# Substitutions in a minibinder against Yersinia alpha-related fimbriae minor subunit 1

Target sequence: MMKKTLLSIMTMAVLASSTVAHSAVEEVSIPVEADVLPVVGIVDVTTGLPLTQVTKLVKDPASLEHAVTMGVVLLTNGHQKADVKIKNPLVLANATMGEELITKDITLAGKALTTQNTEFDAGDINIPQELTIVVEEMAGGAKVGTYTGNLELTVESKP

Starting binder: SKSRELYKKFLDILDDPNMSKEEKKKKAEEIIKEAKDYIDDFYKSFLFPGSPFAIQFMKENYINMYKDLLEKALQ

A model of the two together, with the target as the first chain:
């Protein structure tokens, strides 16, 4: 009898704990964001936003080259011309090992970019284009590791 | 490319000394329609859909560039 009574009490206690339909306060966090799109610059063709995410170059298995091609738009604010230049030469560096991958080619809309202005016109502007980056390992190959850098461009729209 | 071809045709219309302003407007607007069709078709072929707002914004920038050039040329 006492075992049945104790089991009955524990069963009620467990059920009361398990069946407590109580008013629980639930806090809900819903991340929200909005994008403000630029009107001058170089943007991702799919998002209309600057290319600020890490872009991975892909090793050519037959050479010492690493490359990527990105879909971009050269935006102007209604102007029919723009100048684009590389602000600083691109270098991909392995800070730990002190090694670098050296830029071989950077092209936008099939035109080479340099540290001097390259002119684009209405045939190139405000329409999807390709931005291609090629870097190269030293002869004999680069040491294992991660090589990073930033492609810094200056864009100036011109009437 | 198609974009460069359209731009060249557009400039040839605007620079034609034998065309009235009204005829330039009509023919240039035909080119702008072709440019709109071209950019619409390009984004339809996109393998990965982007933001609809960003795509529409970029299409409008392309077309408005032409409209602004035409407006300025006809002043």
């Amino acid at each position: 009898m006492m075992k049945k009574t104790l089991l009955s009490i524990m069963t009620m206690a467990v059920l009361a704990s398990s069946t407590v339909a109580h008013s629980a306060v639930e806090e809900v966090s819903i991340p929200v964001e909005a994008d403000v799109l630029p009107v001058v610059g170089i943007v991702d063709v799919t998002t209309g936003l600057p290319l600020t995410q890490v872009t991975k170059l892909v090793k050519d298995p037959a050479s010492l080259e690493h490359a990527v091609t990105m879909g971009v738009v050269l935006l102007t604010n209604g102007h029919q011309k723009a100048d684009v230049k590389i602000k600083n030469p691109l270098v991909l560096a392995n800070a730990t090992m002190g090694e670098e991958l050296i830029t071989k080619d950077i092209t936008l809309a099939g035109k080479a970019l340099t540290t001097q202005n390259t002119e684009f016109d209405a045939g190139d502007i405000n329409i999807p284009q390709e931005l291609t980056i090629v870097v190269e390992e030293m002869a004999g190959g680069a040491k294992v590791g991660t090589y990073t850098g930033n492609l810094e461009l200056t864009v100036e729209s011109k009437p | 490319s198609k974009s460069r071809e359209l731009y060249k045709k557009f400039l040839d219309i605007l620079d034609d000394p034998n065309m009235s302003k009204e005829e330039k407007k009509k023919k240039a607007e035909e080119i702008i329609k072709e440019a709109k069709d071209y950019i619409d078709d390009f984004y339809k072929s996109f393998l990965f859909p982007g933001s609809p707002f960003a795509i529409q914004f970029m299409k409008e920038n392309y077309i408005n560039m032409y409209k602004d050039l035409l407006e300025k040329a006809l002043q």

Every structure and outcome here is computed rather than measured, with each effect drawn from a comparison of predicted interfaces.

## Trial 1: Y7S

Does Y7S improve binding, or is it a liability?

Prediction: Neither; it is about neutral, and the starting design remains the running best.

In the binder's first helix, Y7 hydrogen-bonds to target Q80 and lies against target D121, A122 and G123. The much smaller serine keeps only the A122 contact. Binder R4 meanwhile trades its salt bridge with target D121 for a hydrogen bond to the backbone of target A109. That may offset the loss, or the ring may simply contribute little.

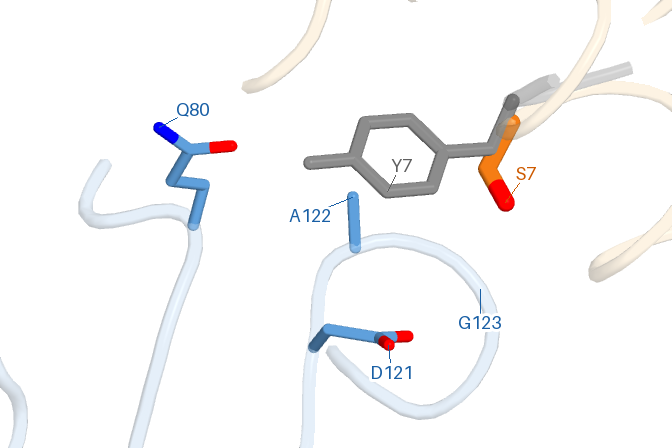
Y7S is shown with target Q80, D121, A122 and G123, with the old side chain gray, the new one orange and target residues blue. Each close-up shows one of several predicted models, with close polar atoms joined by dashes; the description keeps to bonds found in a majority of the models.

## Trial 2: Y43F + F57W + Y62I

Would Y43F + F57W + Y62I leave the binder holding the target any differently from the running best?

Prediction: Yes, much more weakly, so the variant is dropped.

Binder Y43, in the second helix, rests on target V45 and P128. In the third helix, F57 meets target L37, and Y62 covers target N126 and I127. The variant removes a hydroxyl, enlarges one ring and replaces another with a branched chain. It has no reliable placement on the target, and no single substitution can be blamed.

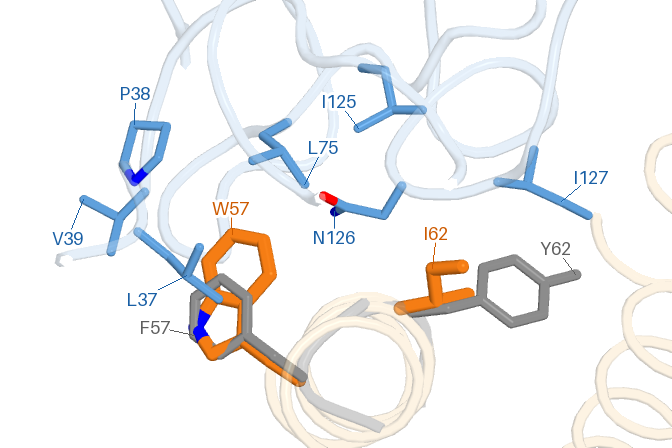
F57W and Y62I are laid onto the earlier design's pose, near target L37, N126 and I127.

## Trial 3: R4M + I39Y + Y62D

Is the R4M + I39Y + Y62D variant worse at binding than the running best?

Prediction: Yes, far worse, and it is set aside.

Methionine cannot make the salt bridges that binder R4 forms with target D121 and D124. Tyrosine adds bulk where binder I39 fits against target I127 and P128, and aspartate at 62 puts a charge beside the nonpolar I127. Any of these could matter, but the bound arrangement is too uncertain to tell.

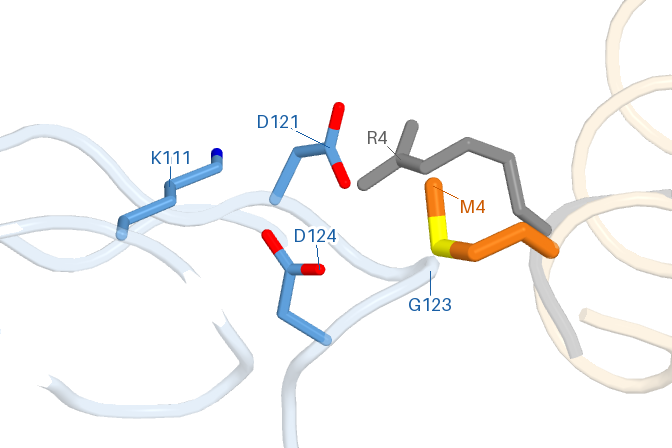
R4M is laid onto the earlier design's pose, with target K111, D121, G123 and D124.

## Trial 4: S51N

What is the expected affinity change for the S51N variant?

Prediction: An increase, and this variant becomes the running best.

Binder position 51 lies in the loop between the second and third helices. Both serine and asparagine make a backbone-to-backbone hydrogen bond with target T46. Elsewhere, binder A54 loses its contact with target T47, and binder F57 with target L37. The contacts do not explain the gain; perhaps asparagine, which is common in turns, suits the loop's shape.

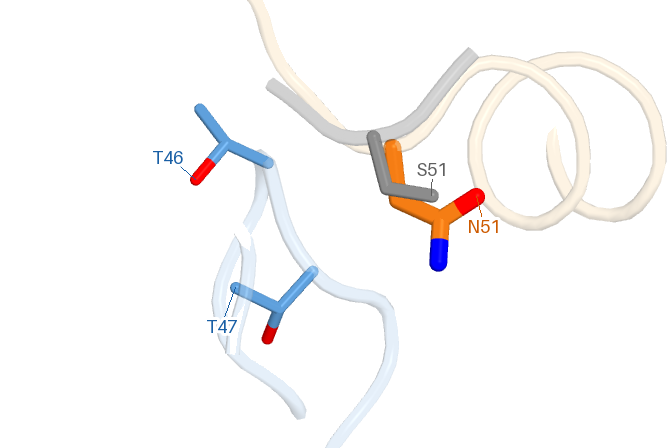
S51N is shown beside target T46 and T47.

## Trial 5: R4Y

How would you rate R4Y as a modification to the binder?

Prediction: Very harmful to binding, most likely, and R4 stays.

Binder R4 pairs with target D121 and D124 and touches G123, although it also sits near the like-charged target K111. With tyrosine, no convincing complex emerges. The likely lesson is that attraction to the two aspartates outweighs repulsion from the lysine, and an uncharged ring cannot supply it.

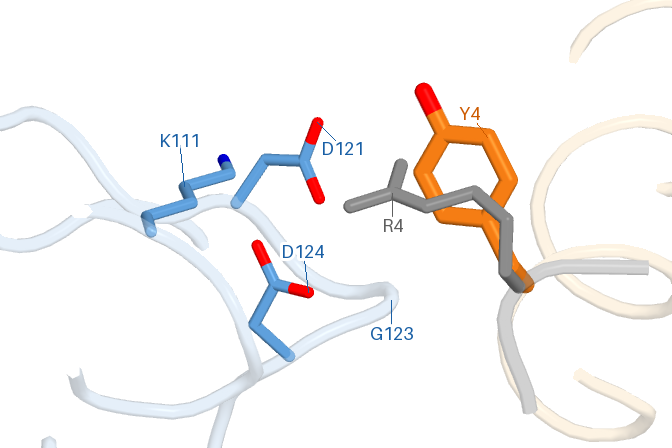
R4Y is shown with target K111, D121, G123 and D124.

## Trial 6: S3V

Does S3V help binding, or hurt it?

Prediction: It hurts badly, so S3 is kept.

Near the start of the first helix, binder S3 hydrogen-bonds to the backbone of target G123 and touches target I127. Valine is branched and has no hydroxyl, and the variant finds no dependable position on the target. This spot probably calls for a small polar side chain that can approach the backbone closely.

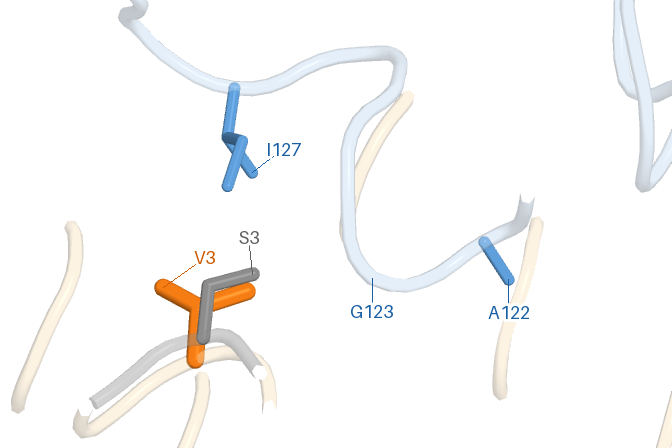
S3V is shown with target A122, G123 and I127.

## Trial 7: R4Q + Y38F + Y43F

Would R4Q + Y38F + Y43F change how tightly the binder holds the target?

Prediction: Yes, it binds far more weakly, and nothing is carried forward.

Glutamine at binder position 4 is polar but lacks the charge for salt bridges. Binder Y38, against target I127, and Y43, against target V45 and P128, each lose a hydroxyl. No trustworthy pose results. Losing the arginine could be enough, as R4Y suggests, but the three effects cannot be separated.

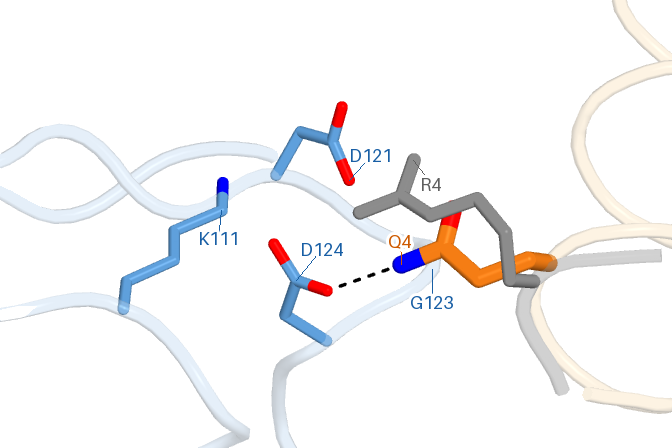
R4Q is shown with target K111, D121, G123 and D124.

## Trial 8: Y38M + F48L + N51Q

Is the Y38M + F48L + N51Q variant a poorer binder than the running best?

Prediction: Yes, much poorer, and it is discarded.

Binder Y38 gives up the ring that meets target I127. In the binder's loop, F48 only grazes target T46, while N51 bonds to T46 through its backbone. The variant's placement is uncertain. Two changes in one loop might disturb its shape, though losing the Y38 ring could also be responsible.

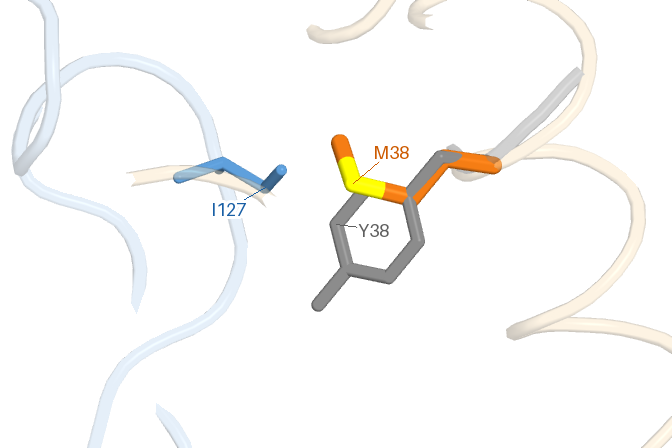
Y38M is laid onto the earlier design's pose, next to target I127.

## Trial 9: Y7F + Y38F + I55M

What change in affinity is expected from Y7F + Y38F + I55M?

Prediction: A large decrease, so the S51N design remains the running best.

Binder F7 touches target Q80 and A122, where tyrosine covered D121 through G123. F38 loses steady contact with target I127, and M55, in the third helix, is as marginal as the isoleucine it replaces. Binder F46, A54 and F57 gain some packing, but S3 loses its bond to target G123 and its contact with I127. A loosened first helix may account for the decline, though no one substitution is isolated.

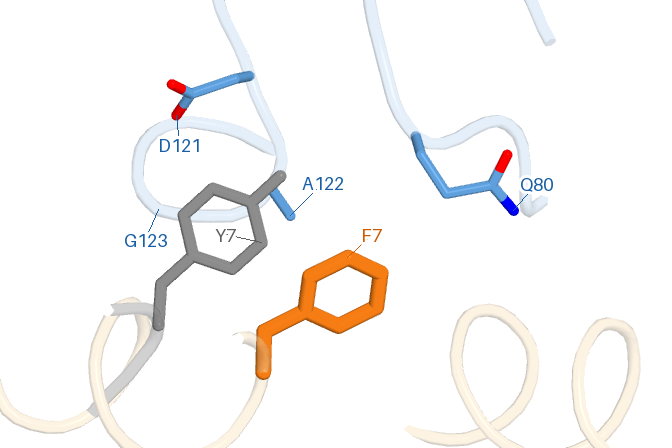
Y7F is shown with target Q80, D121, A122 and G123.

## Trial 10: M65T

How would you rate M65T for its effect on binding?

Prediction: Harmful, most likely, and it is not kept.

From the third helix, binder M65 reaches target H79, Q80, A122 and I125. The shorter threonine reaches only Q80 and A122. Elsewhere, binder Y43 gains a hydrogen bond to the backbone of target V45, and binder N51 touches target T47. Threonine seems to give up packing without making a hydrogen bond of its own in return.

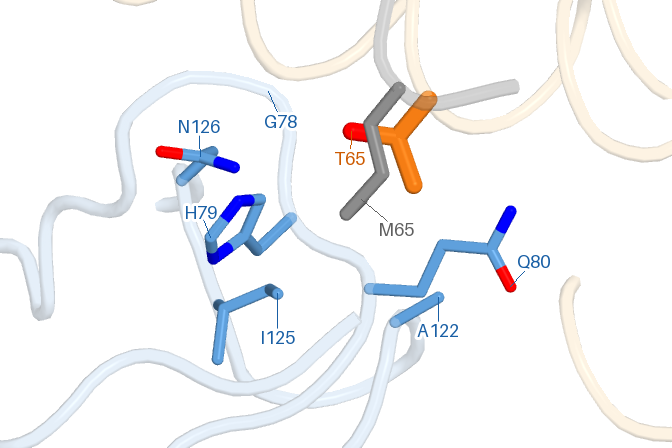
M65T is shown near target H79, Q80, A122 and I125.

## Trial 11: A54G

Does A54G improve binding, or is it a liability?

Prediction: It is a serious liability, and A54 stays.

In the running best, binder A54 sits early in the third helix against target L37. Without its methyl group, the binder has no well-defined place on the target. Glycine removes that small contact and also favors helices much less than alanine, so the damage may lie partly in the binder's own structure.

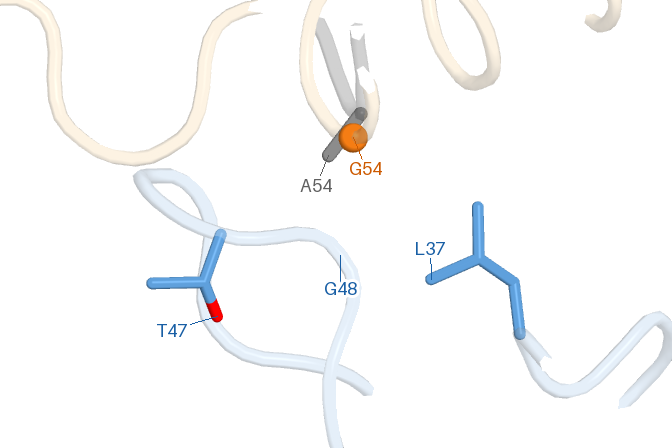
A54G is shown with target L37, T47 and G48.

## Trial 12: M65N

Would M65N leave the binder binding any differently from the running best?

Prediction: Yes, far more strongly, and M65N joins S51N in the new running best.

Asparagine gives up methionine's packing on target A122 and I125, but hydrogen-bonds to target Q80 and the backbone of H79. Binder S3 also gains a bond to target Q129. The new contacts of binder Y43 with target V45 and binder N51 with target T47 appeared with M65T too, so they hardly explain the difference. The amide probably does, since it can both donate and accept hydrogen bonds at this polar patch.

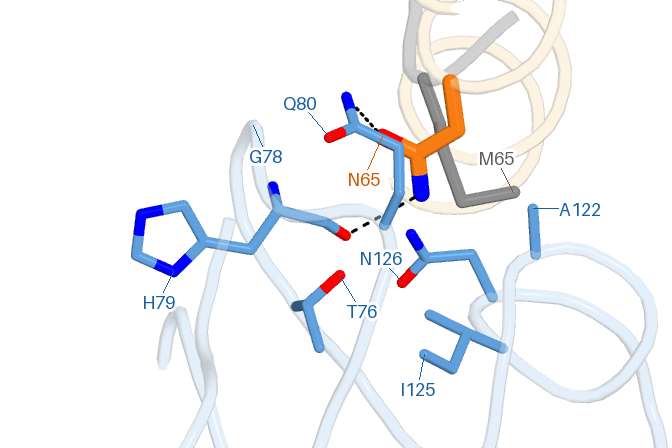
M65N is shown near target H79, Q80, A122 and I125.

## Trial 13: Y7F + F46Y + A54F

Is the Y7F + F46Y + A54F variant worse at binding than the running best?

Prediction: Yes, far worse, and it is dropped.

Binder A54 only brushes the target, whereas F54 presses on target L37, V45, T47, G48 and V73. Binder Y46, in the second helix, adds a bond to the backbone of target G71. However, the binder shifts: F7 retains only target G123, and S3 loses its hold on target G123, I127 and Q129. The large ring at 54 may lever the binder out of place, though it is not tested alone.

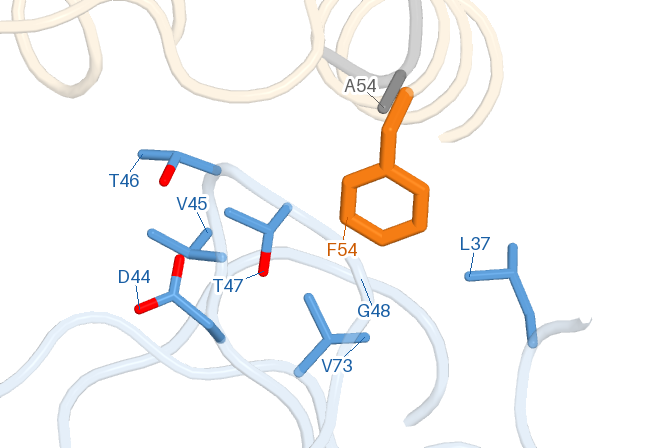
A54F is shown with the old binder laid onto the new pose, near target L37, V45, T47, G48 and V73.

## Trial 14: F42A

What is the expected affinity change for F42A?

Prediction: None to speak of, so the running best is unchanged.

In the second helix, binder F42 lies on target V45 and P128, and alanine keeps only P128. Neighboring Y43 gains packing on target V73 and I127 and a hydrogen bond to the backbone of N126. Binder S3 and Y38 lose contact with target I127, and S3 with Q129. These gains and losses appear to cancel.

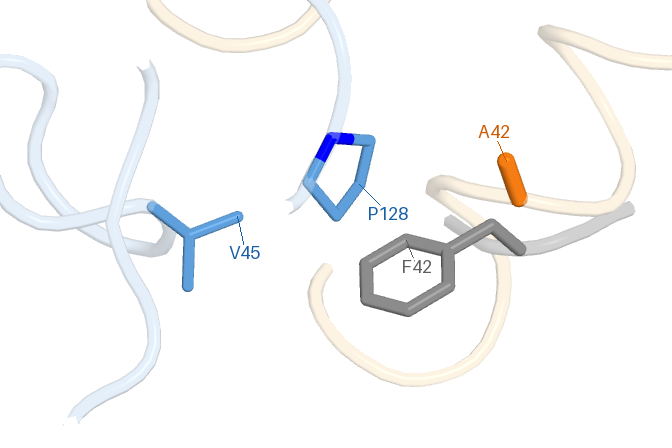
F42A is shown with target V45 and P128.

## Trial 15: K44E

How would you rate K44E as a modification to the binder?

Prediction: Very harmful to binding, most likely, and K44 is retained.

Binder K44, in the second helix, makes no lasting contact with the target, yet glutamate leaves the complex poorly defined. Contacts offer no explanation. Reversing the charge might upset interactions within the binder or its longer-range attraction to the target.

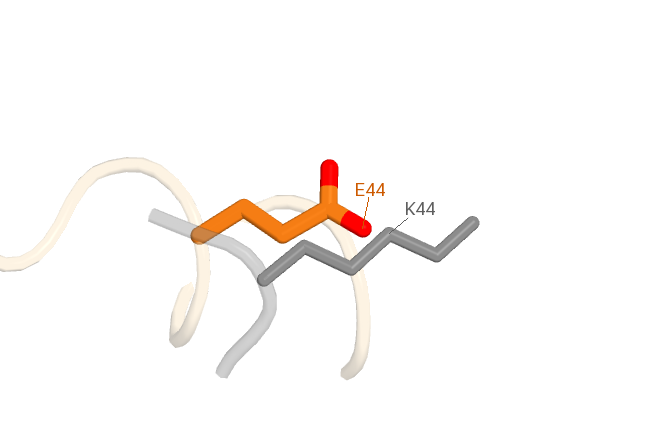
K44E is shown with no target residue close enough to be drawn.

## Trial 16: Y7F + F42A + F46Y

Does Y7F + F42A + F46Y improve binding, or is it a liability?

Prediction: It improves binding, and all three substitutions enter the running best.

Binder F7 keeps tyrosine's contacts with target D121 through G123, A42 touches target P128, and Y46 adds P128 to its packing on target V45 and T46. Binder Y43 spreads across the target as it does with F42A alone. Since that substitution is neutral by itself, the gain presumably needs Y7F, F46Y or both. Their poor showing alongside A54F suggests that context matters.

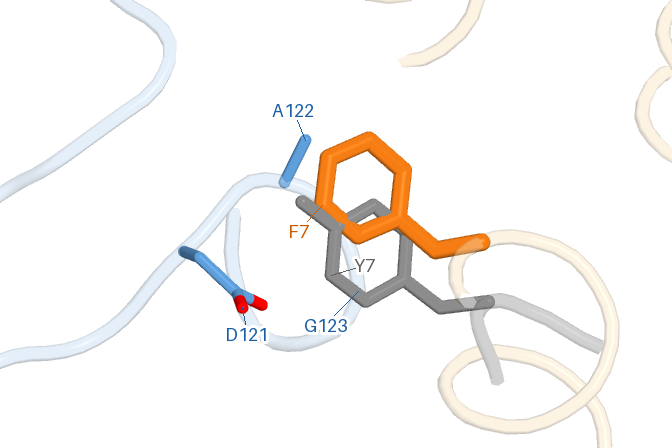
Y7F is shown with target D121, A122 and G123.

## The overall best design

The best design carries Y7F + F42A + F46Y + S51N + M65N. It is predicted to bind far better than the starting design, with a confidently modelled interface.

Final binder: SKSRELFKKFLDILDDPNMSKEEKKKKAEEIIKEAKDYIDDAYKSYLFPGNPFAIQFMKENYINNYKDLLEKALQ

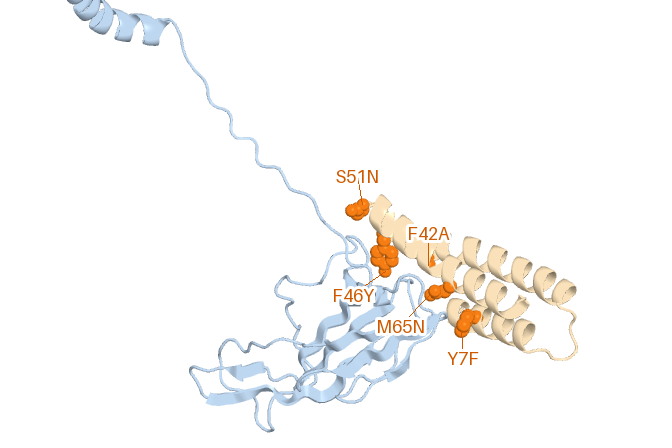
The whole final complex is shown with the target pale blue, the binder pale orange and the side chains that differ from the start as orange spheres.

## What this target wants from a binder

The predictions favor polar partners at three sites: serine at binder position 3 for the backbone of target G123, arginine at 4 for the acidic D121 and D124 loop, and asparagine at 65 for target H79 and Q80. They also favor asparagine at 51, whose backbone pairs with target T46.

Nonpolar packing centers on target V45, V73, I127 and P128, covered by binder I39, Y43, Y46, M58 and Y62, although none of these positions is tested alone. Positions 7 and 42 are more forgiving, as each tolerates a small side chain in place of a ring.

The predictions argue against removing the charge at binder position 4, reversing it at 44, or placing valine at 3 or threonine at 65. Alanine is the safest choice at 54, where glycine fares badly and phenylalanine is suspect. Extra contacts there seem to be worth little if the first helix loses its hold.